# Varying a minibinder against SsgA

## The starting design

The starting design is a 78-residue, three-helix minibinder modelled against the sporulation and cell division protein SsgA from Actinomycetospora.

Target sequence: MRVPVVLELVRADRPPVPARVELRYTGAEPYAVLLAFPTAHAREVVWRFSRALLAQGLIEAAGEGDVRLRPLDAPGPDEVVEIELRSPGERALFRAPHEVLRAYLARTQEHIAFGTEHEWLDLDHAVAMLRLAPPTSGVRDVG

Starting binder: SPSSSERLARAAEEARRRAREAAEEDATEEDLEAALEALIEYLKELQPGFEPSERQIERLREARKRIVREEREARRRR

Predicted starting complex, target first:
């Protein structure tokens, strides 16, 4: 499932600018939501975070580490949610319409209801991959 | 992205280390629980938002037992 949305990129001392991004949901990652940012030359940067975190962030400030969500303004049609994305040496702030995020979340639940995600996760395969994961010493992937 | 790859690698190494400790002849129940906890933390890094159900926790206890058994057998062959 893919939903194009326009977010506002918040900039210090300058007006916000529109950012065209894509919300994604797949049964291969039933616990996560994906936020895809297009970059140059048909490449993209994809942020993966908890679907439960998104649900919490629509109600009250939620998050830790790389992704934080905070509802702004009073409830209503003009309510927005602030999304903070952190990476090493960089932080980005976006604002999304609350209703767009709520509708997206509802659509993910039509595909896979909360509490049923375990039916889509191949737990034995995920555990088997542990023994094949590279050690932390030596060359590290930059992802 | 880069920090998530590093977190996953660290969680995988920690899970493997705890499994090796749980495979020792003098391993305690505390060592076994630490191996389970590390396995769960690895899965949370692998699948953002993963929260194991009670049934999944029980399946992970069985998976831990298999990993520990395999580690013990590998030591005997060497």
């Amino acid at each position: 499932m893919r939903v194009p949305v326009v977010l506002e990129l918040v900039r210090a001392d300058r007006p916000p600018v529109p950012a065209r991004v894509e919300l994604r949901y797949t049964g291969a990652e039933p616990y996560a939501v994906l936020l895809a940012f297009p970059t140059a030359h048909a490449r993209e940067v994809v942020w993966r975070f908890s679907r439960a975190l998104l649900a919490q962030g629509l109600i009250e400030a939620a998050g830790e580490g790389d992704v934080r969500l905070r509802p702004l303004d009073a409830p209503g049609p003009d309510e927005v949610v602030e999304i903070e994305l952190r990476s090493p040496g960089e932080r980005a702030l976006f604002r999304a319409p609350h209703e767009v995020l709520r509708a997206y979340l509802a659509r993910t639940q039509e595909h896979i209801a909360f509490g049923t995600e375990h039916e889509w996760l191949d737990l034995d395969h995920a555990v088997a991959m542990l023994r094949l994961a590279p050690p932390t010493s030596g060359v590290r992937d930059v992802g | 992205s880069p920090s998530s790859s590093e977190r996953l690698a660290r969680a995988a190494e920690e899970a493997r280390r705890r499994a090796r400790e749980a495979a020792e002849e003098d391993a305690t129940e505390e060592d076994l629980e630490a191996a389970l906890e590390a396995l769960i933390e690895y899965l949370k890094e692998l699948q953002p938002g993963f929260e194991p159900s009670e049934r999944q926790i029980e399946r992970l206890r069985e998976a831990r037992k298999r990993i520990v058994r395999e580690e013990r057998e590998a030591r005997r062959r060497r």

All structures and binding outcomes described here are computed predictions, not measurements.

The loop after binder helix 2 sits in a largely nonpolar patch: Pro48 meets target Ala32, Arg48 and Phe49, while Phe50 lies against target Tyr31 and Leu121. Binder Ala15, Arg16 and Tyr42 gather around target Leu130, and helix 3 covers target Leu123. Salt bridges join binder Arg7, Arg66 and Glu70 to target Asp66, Asp124 and Arg131, respectively.

Each variant is made from, and compared with, the best design so far, called the template.

## Gly49Leu

Gly49Leu makes predicted affinity much lower. This loop glycine only grazes target Tyr31 and Ser50, yet with leucine the binder cannot be placed reliably. Glycine allows backbone angles that other residues resist, so it may let the loop present Pro48 and Phe50 together.

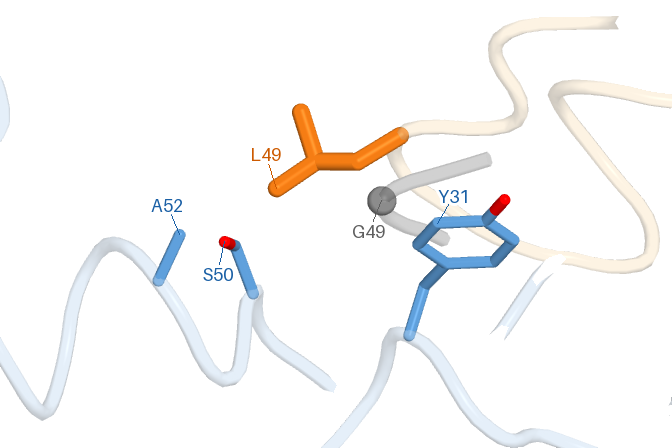
Gly49Leu, with the old residue in gray, the new in orange, and target Tyr31, Ser50 and Ala52 in blue. Here and below, any dashes link polar atoms that lie close in one sampled model; only those that persist from model to model count as bonds in the text.

## Leu60Pro

With Leu60Pro, predicted affinity is far lower. Leu60 rests against target Leu123, whereas the variant has no dependable binding mode. Proline lacks the backbone NH that a helix needs, so it probably distorts helix 3 besides removing a hydrophobic contact.

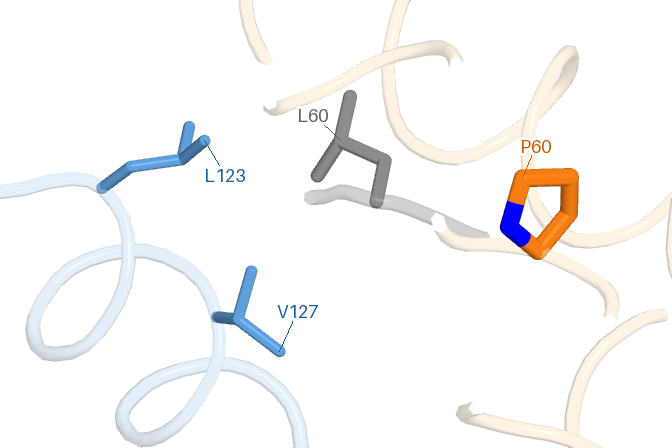
Leu60Pro overlaid on the template's pose, beside target Leu123 and Val127.

## Arg16Gln

Arg16Gln leaves predicted affinity about the same, and the template stays. From helix 1, arginine touches target Leu130 and Ala133 and hydrogen-bonds to both backbones. Glutamine keeps only the Leu130 interactions, suggesting that the charge and the reach to Ala133 are dispensable.

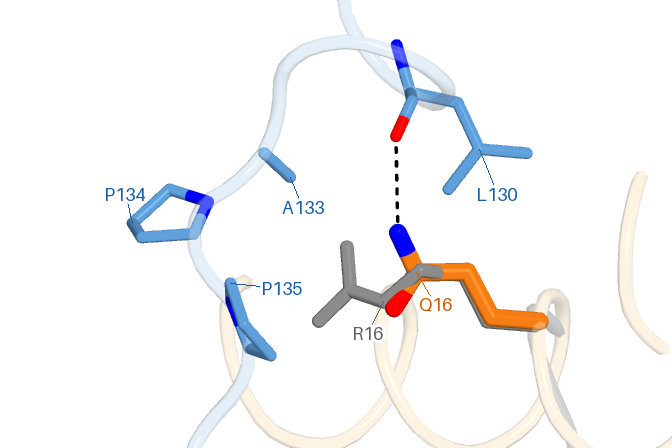
Arg16Gln with target Leu130, Ala133, Pro134 and Pro135.

## Ala15Leu + Leu32Glu

Predicted affinity is much lower for Ala15Leu + Leu32Glu, and the modelled complex becomes uncertain. Ala15 lies against target Leu130, while Leu32 in helix 2 has no lasting target contact. Leucine may overfill the space at position 15, but the two effects cannot be separated.

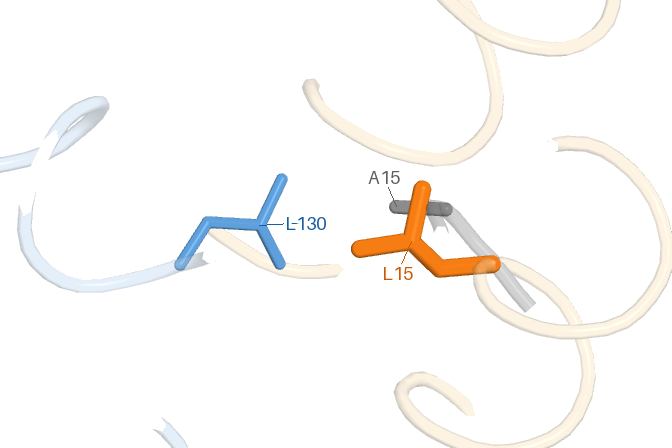
Ala15Leu superimposed on the template's pose, next to target Leu130.

## Ser1Asn + Arg7Met

Ser1Asn + Arg7Met gives lower predicted affinity. The binder's first residue, previously without a stable partner, now brushes target Trp47, Asp66 and residues 86 to 88. Methionine loses the salt bridge between helix 1 and target Asp66, plausibly the greater cost.

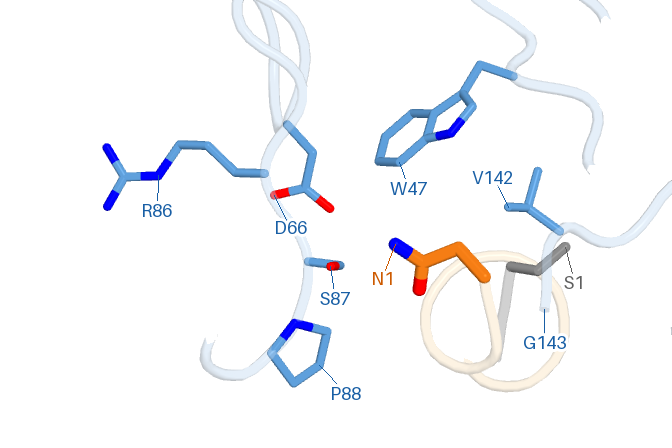
Ser1Asn among target residues including Trp47, Asp66, Arg86 and Pro88.

## Pro2Arg + Phe50Tyr

For Pro2Arg + Phe50Tyr, predicted affinity is lower, and the binder's placement is doubtful. Pro2 has no consistent target contact, but Phe50 leans on target Tyr31 and Leu121. Tyrosine's hydroxyl may be hard to accommodate there, although Arg2 could also contribute.

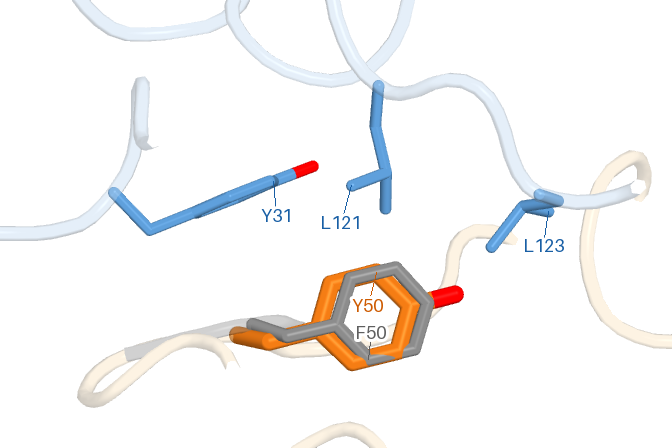
Phe50Tyr with target Tyr31, Leu121 and Leu123.

## Phe50Ser

Phe50Ser sends predicted affinity much lower. Small, polar serine cannot cover target Tyr31 and Leu121 as the ring does, and no convincing complex emerges. This single substitution supports reading Phe50 as a hydrophobic anchor.

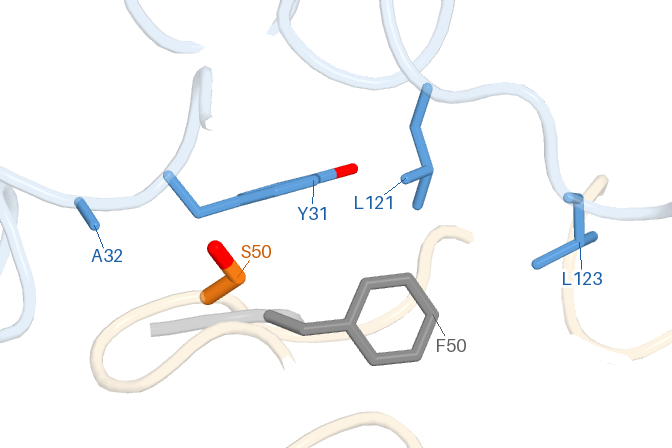
Phe50Ser laid over the template's pose, with target Tyr31, Ala32, Leu121 and Leu123.

## Arg16Leu + Leu32Lys

With Arg16Leu + Leu32Lys, predicted affinity is much higher, and this variant becomes the template. Leu16 gives up arginine's hydrogen bonds but stays against target Leu130. Binder Tyr42 gains hydrogen bonds to the backbone of target Met129 and Leu130, while binder Gln56 loses one to target Tyr31.

A nonpolar neighbor may suit target Leu130 better than arginine or glutamine does. Position 32 remains outside the interface, but lysine could affect the helical bundle, so neither substitution earns sole credit.

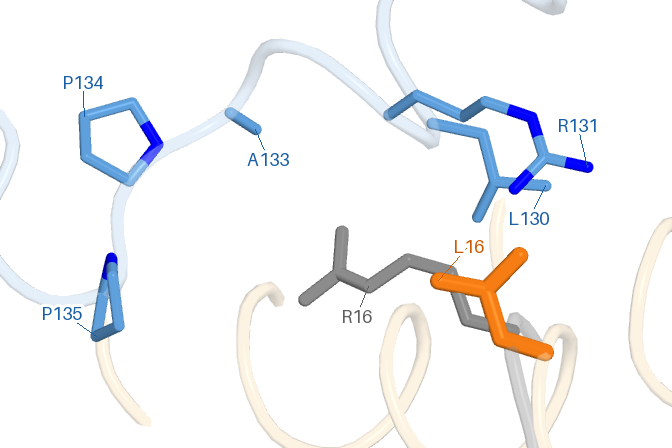
Arg16Leu near target Leu130, Arg131 and Ala133 to Pro135.

## Phe50His + Glu70Gln

Phe50His + Glu70Gln has far lower predicted affinity and no trustworthy bound arrangement. In this template, Phe50 contacts target Tyr31, Leu121 and Leu123, and Glu70 pairs with target Arg131. Histidine makes the ring more polar and glutamine removes the charge, so both sites may suffer.

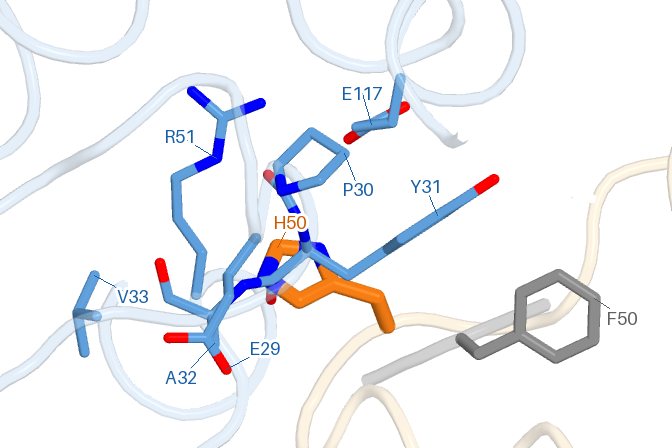
Phe50His overlaid on the template's pose, near target residues including Pro30, Tyr31 and Ala32.

## Pro48Gly + Phe50Ile

Predicted affinity is much lower with Pro48Gly + Phe50Ile, and the binder finds no clear position. Glycine removes the rigid ring that meets target Ala32, Arg48 and Phe49. Isoleucine is hydrophobic but lacks phenylalanine's flat face for target Tyr31. Either change could unsettle the loop.

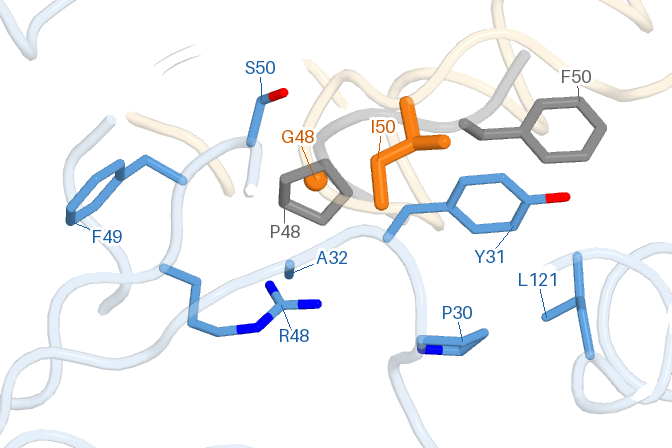
Pro48Gly + Phe50Ile on the template's pose, with target residues including Tyr31, Ala32, Arg48, Phe49 and Leu121.

## Arg7Leu + Glu71Asp

Arg7Leu + Glu71Asp lowers predicted affinity. Two template salt bridges disappear: Arg7 to target Asp66, and Glu71, in helix 3, to target Arg131. Leucine is uncharged, and aspartate may be too short to reach. New contacts from binder Ile67 to target Val127 and Leu130 apparently do not compensate.

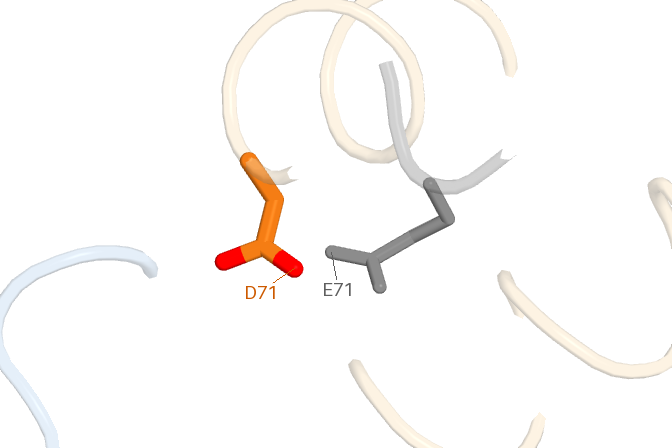
Glu71Asp, with the template laid onto the variant's pose and no target residue near enough to draw.

## Ser53Met

For Ser53Met, predicted affinity is far lower, and the complex cannot be modelled with confidence. This loop serine has no regular target partner, so contacts do not explain the result. Serine often caps the start of a helix and might do so for helix 3.

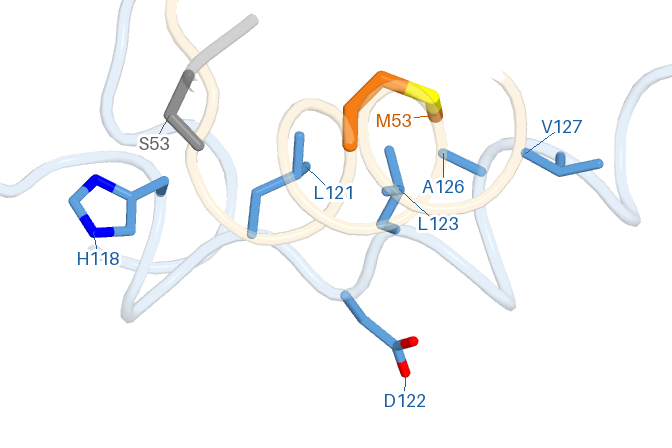
Ser53Met superimposed on the template's pose, with target residues including His118, Leu121 and Leu123.

## Glu6Arg + Ala12Gln

Glu6Arg + Ala12Gln gives higher predicted affinity, and both helix 1 substitutions join the template. Where Ala12 only skims target Leu130, glutamine lies against it and hydrogen-bonds to the backbone of target Leu130 and Leu132. Position 6 goes from no stable contact to a light touch on target Pro88. Binder Tyr42 and Leu43 also gain contacts with target Met129 and Val127, respectively.

Glutamine's amide suits exposed backbone and offers the likelier explanation, though it is not tested alone.

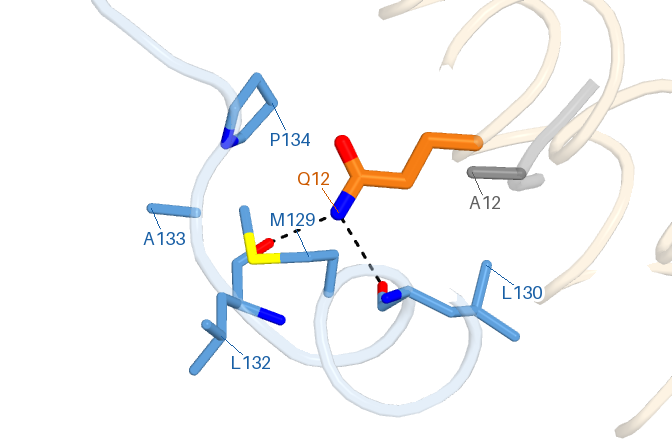
Ala12Gln with target Met129, Leu130 and Leu132 to Pro134.

## Ala63Ser

Predicted affinity is much lower with Ala63Ser. Both side chains touch target Val127 from helix 3, while binder Gln47 loses its hydrogen bond to the backbone of target Ala28. A hydroxyl pressed against valine may be costly, but the contacts hardly explain so large a drop.

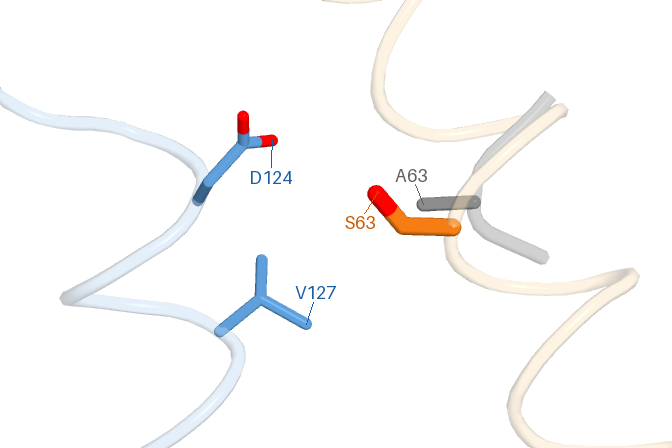
Ala63Ser beside target Asp124 and Val127.

## Arg6His + Gln47Val

Arg6His + Gln47Val has lower predicted affinity. His6 loses the faint contact with target Pro88. In the loop, Val47 keeps target Leu121 and trades Glu29 for Tyr31, but cannot make glutamine's hydrogen bond to target Ala28. Binder Pro48 also leaves target Ala32.

New contacts from binder Pro2 to target Pro88, and from the backbone of binder Ile67 to target Arg131, seem insufficient. The loop may fit less well, though either substitution could be responsible.

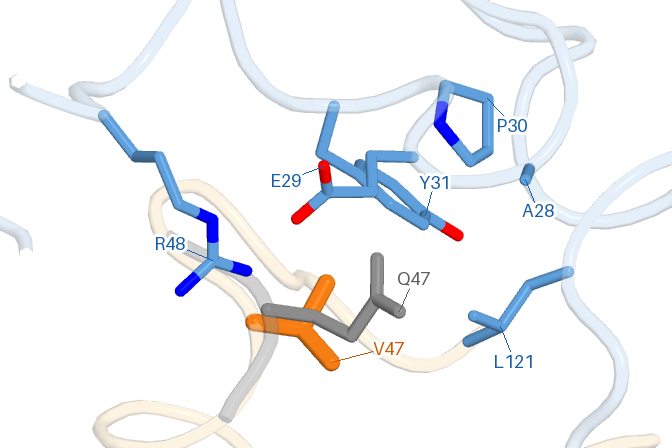
Gln47Val with target Ala28 to Tyr31, Arg48 and Leu121.

## Leu46Gln

With Leu46Gln, predicted affinity is higher, and the substitution is kept. At the end of helix 2, glutamine preserves leucine's backbone hydrogen bond to target Arg48 and its contact with target Ala126, and adds a hydrogen bond to the Ala126 backbone. That bond may outweigh the losses: binder residues 42 and 46 no longer press against target Met129, and binder Gln47 releases target Ala28.

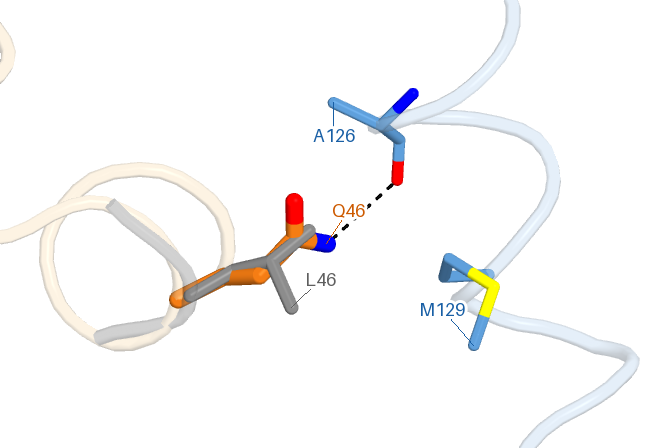
Leu46Gln beside target Ala126 and Met129.

## The resulting design

The best design overall carries Glu6Arg + Ala12Gln + Arg16Leu + Leu32Lys + Leu46Gln. Its predicted affinity is much higher than the starting design's, and its interface is confidently modelled.

Final binder: SPSSSRRLARAQEEALRRAREAAEEDATEEDKEAALEALIEYLKEQQPGFEPSERQIERLREARKRIVREEREARRRR

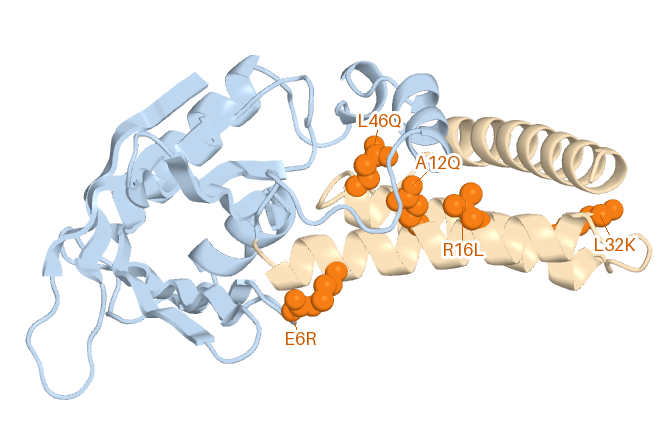
The whole final complex, with the target pale blue, the binder pale orange, and side chains that differ from the start as orange spheres.

## What SsgA wants from a binder

The predictions favor a Gln47–Pro48–Gly49–Phe50 binder loop against the patch around target Tyr31, Ala32 and Leu121. The evidence is clearest for glycine at 49 and phenylalanine at 50; every variant replacing that ring has lower predicted affinity.

Along target residues 123 to 130, they favor nonpolar binder side chains of fitting size: leucine at 16 and 60, and alanine at 15 and 63. Beside these, they favor polar groups that reach the target's backbone, as binder Gln12, Tyr42 and Gln46 do. They also appear to favor arginine at binder position 7 for target Asp66 and glutamate at 70 and 71 for target Arg131, though that evidence comes from paired substitutions.

The modelled results argue against proline within helix 3, bulk at 49 and possibly 15, polar replacements at 50 or 63, and methionine at 53, a position that matters even without steady contact with the target.